The target is 3-deoxy-manno-octulosonate cytidylyltransferase from Desulfovibrio, taken here as this sequence: MPLPQNRSKRNMLHKGTPMRKTGKVIAIVQARLGSTRLPMKSLLCLRDVPVIDWVTRRLAQAAKLDGIMVAVPDTPLDRVLMEHLQRRGVPCVAGSEDDVLARFCLAARTADAGRVVRVCADNPLIWAGAIDRLVDFYDQGGWDYAYNHIPRNNLWPDGLGAEILSRDLLEELDAKAAQTSQREHCLNYIWDNAASFKIGTFDPEEDWLRRPELKLDMDRSDDFCRLALKPIHPDMDARDIVRVFG

The starting binder is a 73-residue minibinder: MVRELARELGFESFEDAIEKLREIGASEKYIERLERFAEKRNELIAYNLAMALYFRLKYGIERSEEFFEALEE

Here is the predicted structure of the unmutated complex.
Amino acid sequence: MPLPQNRSKRNMLHKGTPMRKTGKVIAIVQARLGSTRLPMKSLLCLRDVPVIDWVTRRLAQAAKLDGIMVAVPDTPLDRVLMEHLQRRGVPCVAGSEDDVLARFCLAARTADAGRVVRVCADNPLIWAGAIDRLVDFYDQGGWDYAYNHIPRNNLWPDGLGAEILSRDLLEELDAKAAQTSQREHCLNYIWDNAASFKIGTFDPEEDWLRRPELKLDMDRSDDFCRLALKPIHPDMDARDIVRVFG
Amino acid sequence: MVRELARELGFESFEDAIEKLREIGASEKYIERLERFAEKRNELIAYNLAMALYFRLKYGIERSEEFFEALEE
């Protein structure tokens, strides 16, 4: 590898995003069936569609994604989920049950990601527009990490967006995170060391979408029932979601 | 699709899921809650929850009382 000492052609390449930070944009969906609060969560059906299929179908509408990869634990329990994904032709990998960070890295490496969009399988109403805006925001701002998945320092409803970082940074986290909590909650190292990272977030542009009080994620059985009783459908856009839940 | 997913998992109906829950040792308290929910609220939602309970028992997932909060009505 050449080591340039001036503002040559190589300086132009270094002025741009590092190669790993500019490669493919891959959404990595972290999913498992072993939730104690709602077992089988990702396969339960909202309006006859399994939750995981809501997530992957809705992500497929995002213009700024180059692909999708689902990461599941490598356990007999999650083989059911893996087989479901395989039957639908959805790319997936199985990795460590407890080391969620390692599983995230495995998925990113397998998908040849340069930028990773971390998606929680608890968000059946994830919105392609929120994903596209997140990618644009990340790409324009020099951020180490950006997010719009929860209303933390922003006005997004809970459950429409995601988190994004470079694969290079993800691999750095894998090398540095030593605490169990940082491995199990795979981006906790960033938050535990927030002063060391450029962390970005932003608001929805539309006033009608600035609804941080709306909870659209699915964690417990009462969340499932609440969502299942609403007139939702897999193709609904953000206006439809706010109309139904607002 | 609930019925399609249920067939993939080996259930023929909500009633079959209930019978399988009894066979695998599910508490009658939870079965009665599922049956009441199916009758009074929504059978397809109850079917989803019956499958989740069966999955938990079949794979030995640790018990959580929070799972049944939706059935407390």
């Amino acid at each position: 590898m050449p080591l340039p000492q001036n503002r040559s052609k190589r300086n132009m390449l270094h002025k741009g995003t590092p190669m790993r930070k500019t490669g493919k944009v891959i959404a990595i969906v972290q999913a498992r069936l072993g939730s104690t609060r709602l077992p089988m969560k990702s396969l339960l059906c909202l309006r006859d569609v399994p939750v995981i299929d809501w997530v992957t179908r809705r992500l497929a509408q995002a213009a700024k994604l180059d692909g999708i990869m689902v990461a599941v634990p490598d356990t007999p329990l999650d083989r059911v989920l893996m087989e479901h994904l395989q039957r639908r032709g959805v790319p997936c990998v199985a990795g460590s049950e407890d080391d969620v960070l390692a599983r995230f890295c495995l998925a990113a490496r397998t998908a040849d990601a340069g930028r990773v969009v971390r998606v929680c399988a608890d968000n059946p109403l994830i919105w392609a527009g929120a994903i596209d805006r997140l990618v644009d925001f990340y790409d324009q701002g020099g951020w180490d990490y950006a997010y719009n998945h929860i209303p933390r320092n922003n006005l997004w409803p809970d459950g429409l967006g995601a988190e994004i970082l470079s694969r290079d940074l993800l691999e750095e986290l894998d090398a540095k995170a030593a605490q169990t909590s940082q491995r199990e909650h795979c981006l906790n190292y960033i938050w535990d060391n927030a002063a060391s990272f450029k962390i970005g977030t932003f608001d929805p542009e539309e006033d009608w979408l600035r609804r941080p009080e709306l909870k659209l994620d699915m964690d417990r059985s009462d969340d499932f029932c609440r969502l299942a009783l609403k007139p939702i459908h897999p193709d609904m856009d953000a206006r439809d979601i706010v109309r139904v839940f607002g | 699709m609930v019925r399609e997913l249920a067939r993939e998992l080996g259930f023929e109906s909500f009633e079959d899921a209930i019978e399988k829950l009894r066979e695998i040792g599910a508490s009658e308290k939870y079965i009665e809650r599922l049956e009441r929910f199916a009758e009074k609220r929504n059978e397809l939602i109850a079917y989803n929850l019956a499958m989740a309970l069966y999955f938990r028992l079949k794979y030995g997932i640790e018990r959580s009382e929070e799972f049944f909060e939706a059935l407390e009505e």

The site centres on a target loop running from Gly34 to Asp48, which presents Leu38, Pro39, Met40 and Cys45. One flanking target helix contributes Leu77, Val80, Glu83, His84 and Arg87, and a second, just after Arg220, contributes residues from Ser221 to Leu229. The binder meets this surface mainly with helices 1, 4 and 5 and the loop before helix 5. All structures and binding outcomes here are computed, and however reasonable they look, none has been measured.

The first design changes two binder loop residues, Asn42 to Val and Glu62 to Leu, which only graze target Leu229 and Thr36, respectively. It underperforms the starting sequence in silico by a wide margin, and no reliable binding pose emerges. Such marginal contacts do not explain the loss, and neither mutation is kept.

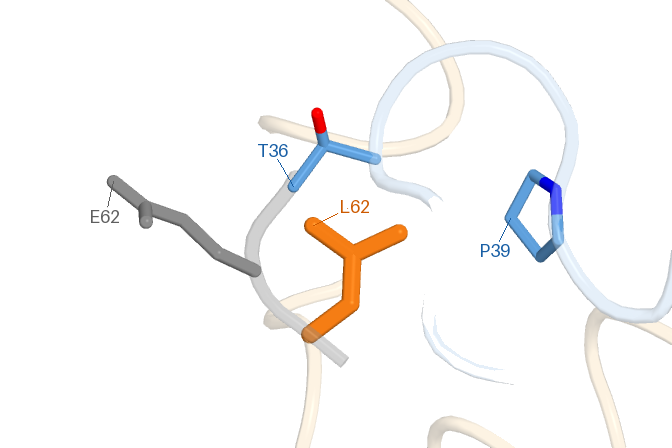
Glu62 to Leu beside target Thr36 and Pro39, with the old side chain in gray, the new one in orange and target residues in blue. Only one of the repeated predictions is pictured each time, with dashes for its possible hydrogen bonds; only those that persist from model to model count as bonds in the text.

Glu8 to Gln is next, paired with Ser64 to Pro. In the parent sequence, the best so far, Glu8 of helix 1 forms a salt bridge with target Arg87, while the loop residue Ser64 brushes target Thr36 and Arg37. The modelled interface deteriorates, and the binder's placement becomes uncertain. Either the lost charge pair or proline's restriction of the loop could be responsible.

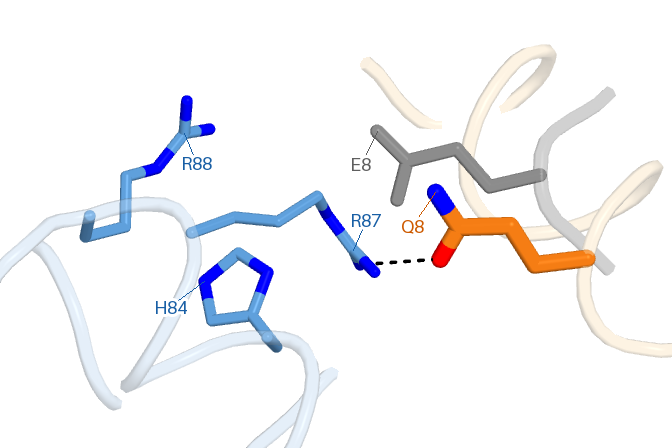
Glu8 to Gln, shown with target His84, Arg87 and Arg88.

Another design combines Phe55 to Leu in helix 4 with Glu66 to Pro in helix 5. Phe55 rests against target Met40 and Leu77, and Glu66 against target Arg37. This pair underperforms badly in silico and yields no dependable pose. Leucine may be too small to cover that hydrophobic patch, although this design cannot separate its effect from the proline's.

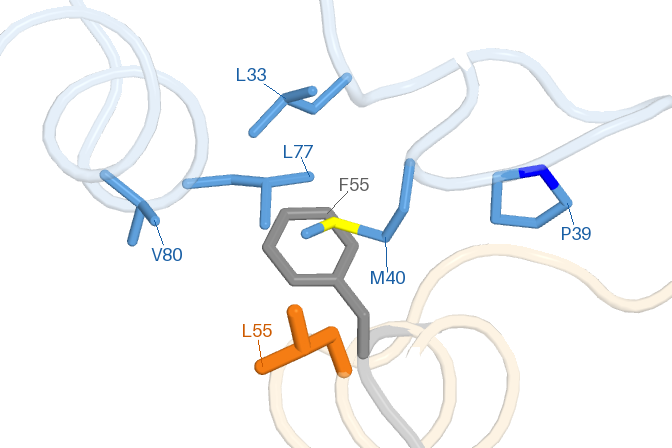
Phe55 to Leu among target Leu33, Pro39, Met40, Leu77 and Val80.

Glu8 to Arg and Asn48 to Gln are tried together. The first replaces the salt-bridge partner of target Arg87; the second lengthens a helix 4 residue that hydrogen bonds to the backbone of target Cys45 and contacts Cys45 and Phe224. The modelled interface improves, and this becomes the parent sequence. Gln48 keeps the asparagine's interactions and also reaches target Leu44, while Arg8 lies against target Arg87 despite their like charges. Glutamine's extra methylene plausibly gives a closer fit, though the gain belongs to the pair. The original salt bridge appears dispensable.

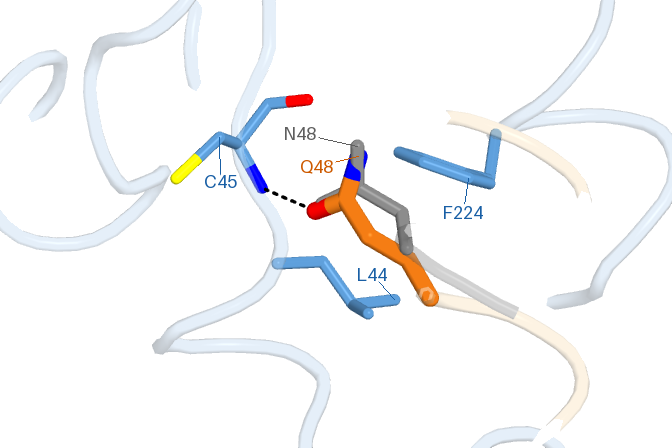
Asn48 to Gln beside target Leu44, Cys45 and Phe224.

On this background come Leu9 to Pro and Arg41 to Asp. Leu9, in helix 1, sits against target Met40 and Val80, whereas Arg41 in helix 3 scarcely reaches target Leu229. In silico the design underperforms severely, with no convincing bound arrangement. Proline is the likelier culprit, since it removes a hydrophobic contact and lacks the backbone NH that a helix uses, but the charge reversal may contribute.

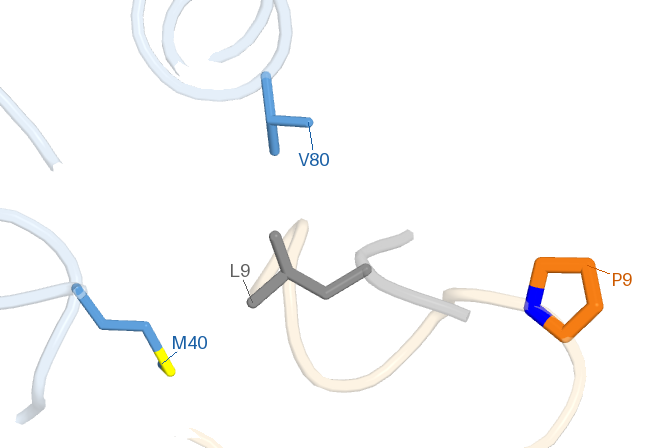
Leu9 to Pro, laid onto the earlier design's pose, with target Met40 and Val80.

The next design alters helix 4 twice, Ala52 to Phe and Tyr59 to Leu. Ala52 lightly touches target Leu38, Pro39 and Met40, and Tyr59 leans on target Leu77. The modelled interface deteriorates sharply. Phe52 does contact target Leu38, Pro39 and Ser221, but Leu59 finds no stable partner, and binder Arg56 loses a hydrogen bond to the backbone of target Thr36. The new ring may wedge the helix away from the target loop, compounding the loss of the tyrosine.

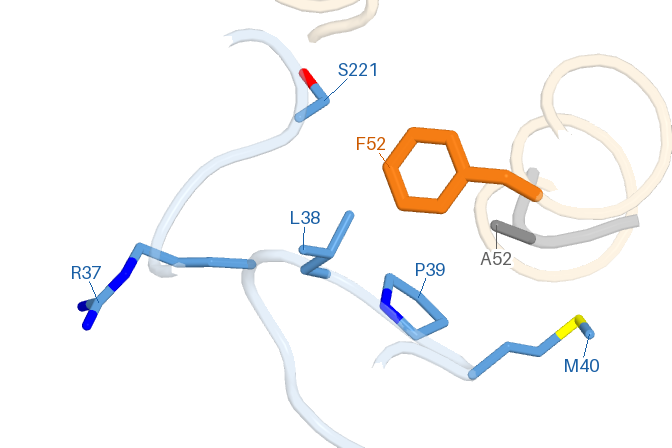
Ala52 to Phe with target Arg37, Leu38, Pro39, Met40 and Ser221.

Arg8 to Gln is then combined with Glu66 to Pro. In the parent sequence, Arg8 adjoins target Arg87 and Glu66 forms a salt bridge with target Arg220. The result is about level in silico, so the parent sequence stays. Gln8 hardly meets Arg87, and Pro66 makes no lasting contact. Unless the two effects cancel, neither old side chain contributes much, which points toward Phe55 to Leu as the trouble in the earlier design containing Pro66.

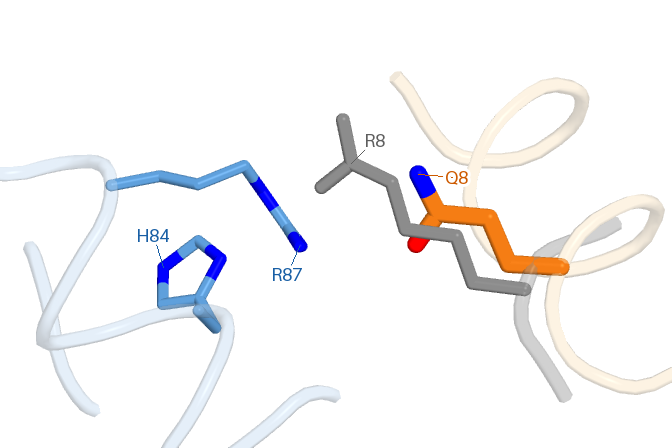
Arg8 to Gln near target His84 and Arg87.

A single mutation, Gln48 to Tyr, replaces the residue that nestles among target Leu44, Cys45 and Phe224 and hydrogen bonds to the Cys45 backbone. It underperforms greatly in silico, and the binder can no longer be placed with confidence. A rigid aromatic ring probably cannot fit this space or reproduce the geometry of the amide's hydrogen bond.

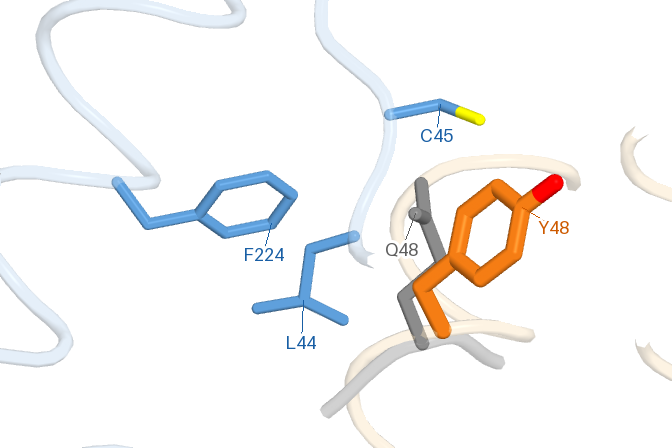
Gln48 to Tyr with target Leu44, Cys45 and Phe224.

Two binder arginines change in the following design, Arg8 to Phe and Arg56 to Ala. Arg8 lies against target Arg87; Arg56, in helix 4, contacts target Pro39 and hydrogen bonds to the backbone of target Thr36 and Arg37. The modelled interface improves greatly, and both mutations enter the parent sequence. Phe8 spreads across target Val80, Glu83, His84 and Arg87. Ala56 keeps the Pro39 contact without the hydrogen bonds, while binder Ile61 gains contact with target Gly34 and Leu77, and binder Phe67 with Pro39. Despite its charges, the target helix seems to offer a good bed for a ring, formed by valine, histidine and the aliphatic stems of glutamate and arginine. The smaller residue at 56 may also help its neighbours settle, so the credit cannot be divided.

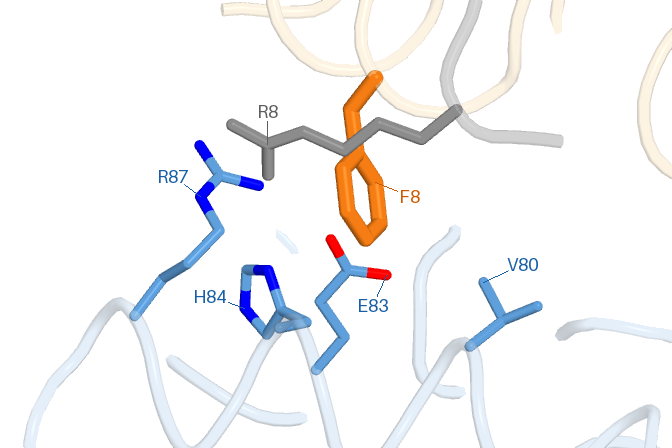
Arg8 to Phe against target Val80, Glu83, His84 and Arg87.

Ala52 to Gln is tested alone, at a point where the alanine's methyl group rests on target Met40. A large deterioration of the modelled interface follows. Gln52 touches target Pro39 and hydrogen bonds to its backbone, but binder Ile61 loses target Thr36 and binder Phe67 loses target Leu38. The added bulk probably disturbs the surrounding packing by more than a new hydrogen bond can repay.

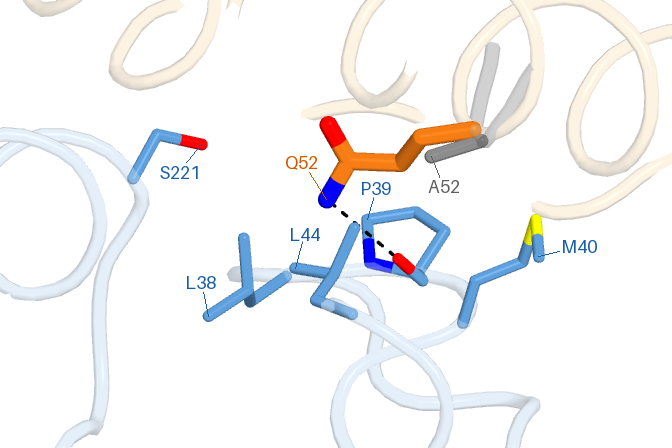
Ala52 to Gln among target Leu38, Pro39, Met40, Leu44 and Ser221.

Phe37 to Ile and Phe55 to Leu exchange two binder rings for aliphatic side chains. Phe37, in helix 3, contacts target Cys225, and Phe55 contacts target Met40. The design underperforms the parent sequence in silico. Ile37 has no persistent contact, although Leu55 still reaches Met40. Both designs containing Leu55 lose ground, which suggests that the larger ring covers this patch better, but neither tests it alone.

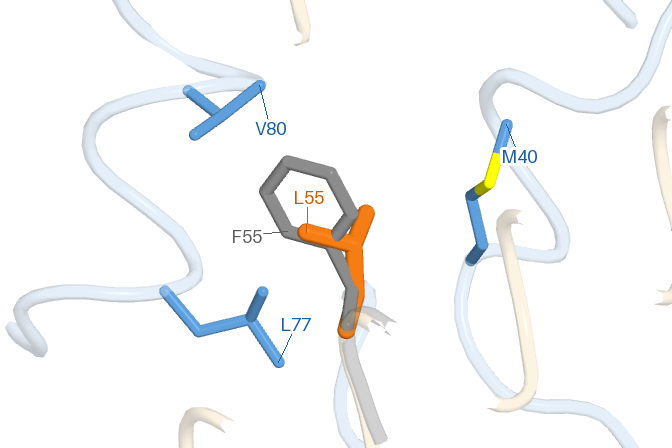
Phe55 to Leu with target Met40, Leu77 and Val80.

In helix 5, Ala70 to Ser adds a hydroxyl to a residue lying against target Ser221 and Asp222. Here the modelled interface deteriorates. Ser70 hydrogen bonds to target Ser221 and the Asp222 backbone and touches target Arg220, while the distant binder Phe8 loses target Arg87. The local contacts offer no clear explanation; perhaps the new bonds fail to offset the cost of stripping water from the hydroxyl.

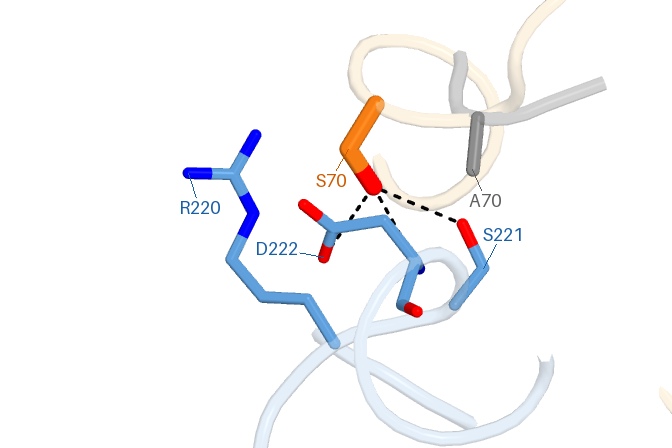
Ala70 to Ser beside target Arg220, Ser221 and Asp222.

Ala52 to Trp comes with Phe68 to Met. Ala52 sits on target Met40, and Phe68 in helix 5 only skims target Ser221. The combination underperforms heavily in silico and gives no trustworthy pose. The methionine's role is unresolved, but phenylalanine, glutamine and tryptophan at 52 all accompany large losses, as expected if there is little room beyond a methyl group.

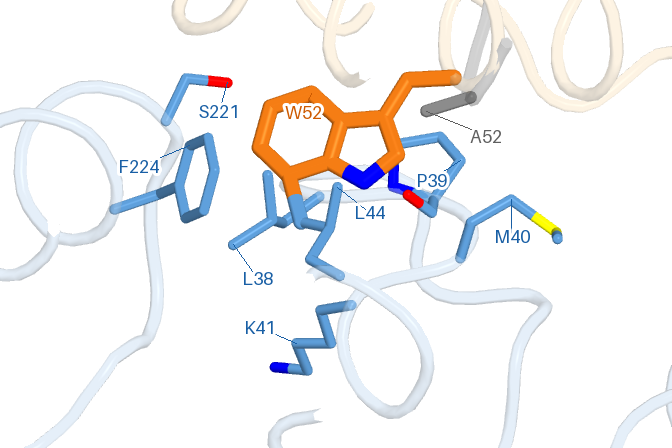
Ala52 to Trp surrounded by target Leu38, Pro39, Met40, Lys41, Leu44, Ser221 and Phe224.

Arg63 to Pro changes the binder loop between helices 4 and 5, where the arginine makes only glancing contact with target Thr36. This design outperforms the parent sequence in silico and replaces it. Pro63 itself merely brushes target Thr36 and Pro39; elsewhere, binder Glu66 gains target Arg37 and binder Ile61 loses target Leu77. With so little direct contact, the likely benefit is conformational, with proline holding the loop in a shape that suits the target.

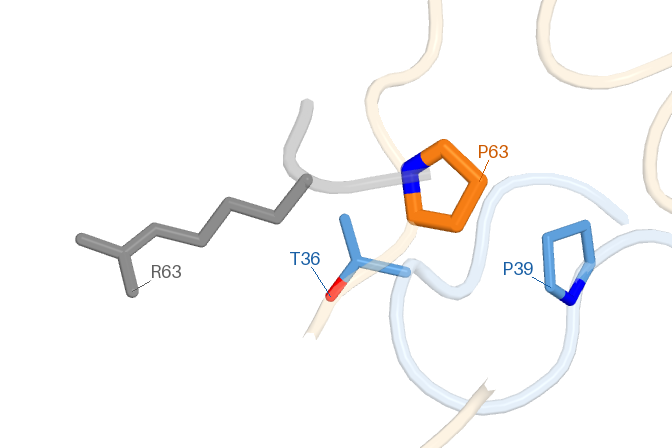
Arg63 to Pro near target Thr36 and Pro39.

Met1 to Arg is paired with Gln48 to Asp. Binder Met1 shares a backbone hydrogen bond with target Asp48, while binder Gln48 bonds to the backbone of target Cys45 and contacts Cys45 and Phe224. The modelled interface deteriorates. Arg1 holds no stable contact, although binder Arg3 picks up a salt bridge to target Asp48. The binder's new aspartate retains the hydrogen bond and touches target Leu44 and Phe224, but no longer packs against Cys45. A partly buried charge may suit this spot less than a neutral amide, though the rearranged N-terminus could also matter.

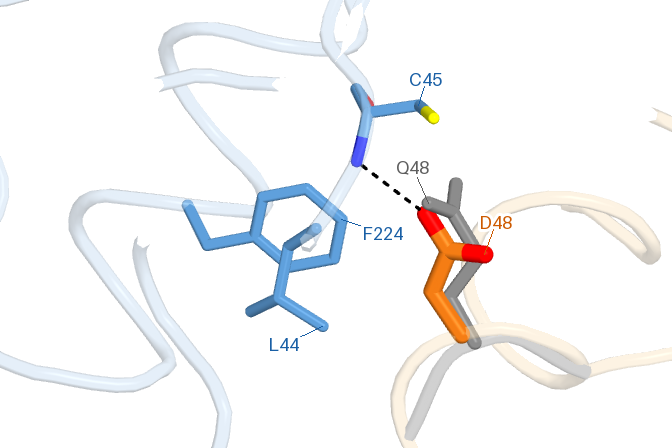
Gln48 to Asp with target Leu44, Cys45 and Phe224.

Phe8 to Gln and Phe67 to Tyr make two binder positions more polar. Phe8 covers target Val80, Glu83, His84 and Arg87, and Phe67 in helix 5 lies on target Arg37, Leu38 and Pro39, with its backbone hydrogen bonded to target Ser221. In silico, the pair underperforms. Gln8 trades the ring's broad packing for a hydrogen bond to Arg87, whereas Tyr67 keeps its predecessor's contacts except Arg37. Lost packing at position 8 is the more plausible cause, but the tyrosine is not cleared.

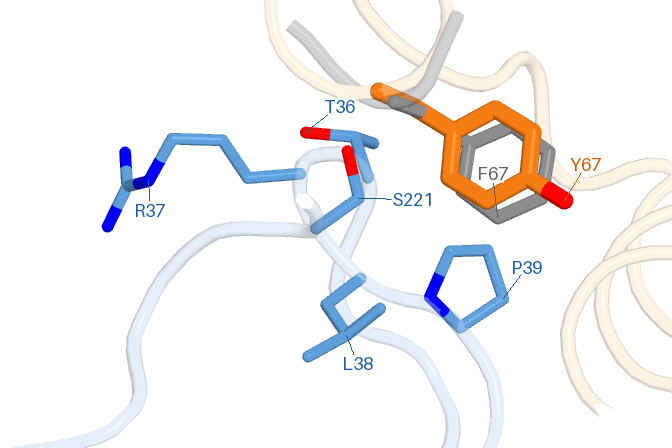
Phe67 to Tyr with target Thr36, Arg37, Leu38, Pro39 and Ser221.

The best design overall carries Glu8 to Phe, Asn48 to Gln, Arg56 to Ala and Arg63 to Pro. It far outperforms the starting binder in silico, and its interface is predicted with confidence. Its sequence is: MVRELARFLGFESFEDAIEKLREIGASEKYIERLERFAEKRNELIAYQLAMALYFALKYGIEPSEEFFEALEE

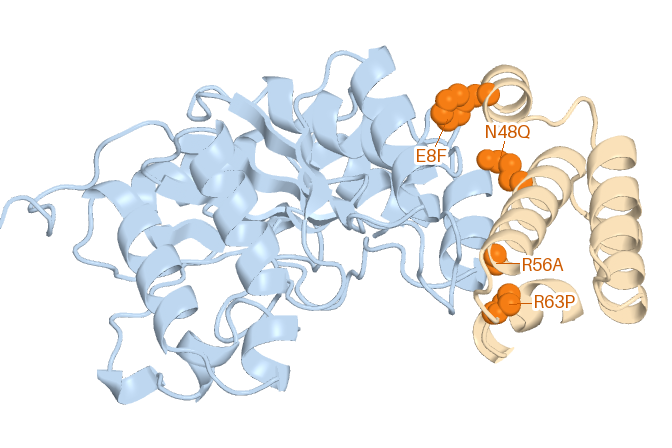
The whole final complex, with the target in pale blue, the binder in pale orange and side chains that differ from the start as orange spheres.

Against this target, the predictions favor a largely hydrophobic face with carefully sized side chains. Binder helix 1 does best with an aromatic ring at position 8, facing the target helix from Val80 to Arg87, supported by Leu5 and Leu9. Along helix 4, Ile45 and Leu49 cover target Phe224, with Phe37 of helix 3 nearby on target Cys225, while Phe55 and Tyr59 cover the patch around target Met40 and Leu77. Binder position 48 favors a neutral amide that reaches the backbone of target Cys45. Alanine is preferred at 52 and 70 and suffices at 56. Binder Ile61 and Phe67 hold the target loop from Gly34 to Pro39, and proline is favored between them at 63.

The predictions argue most directly against extra bulk at binder position 52, tyrosine at 48 and serine at 70. On the less certain evidence of paired mutations, they also discourage proline at 9 or 64, aspartate at 48, hydrophobic replacements at 42 and 62, and giving up the rings at 8, 37, 55 or 59. At this site, an added hydrogen bond is not predicted to make up for disturbed packing.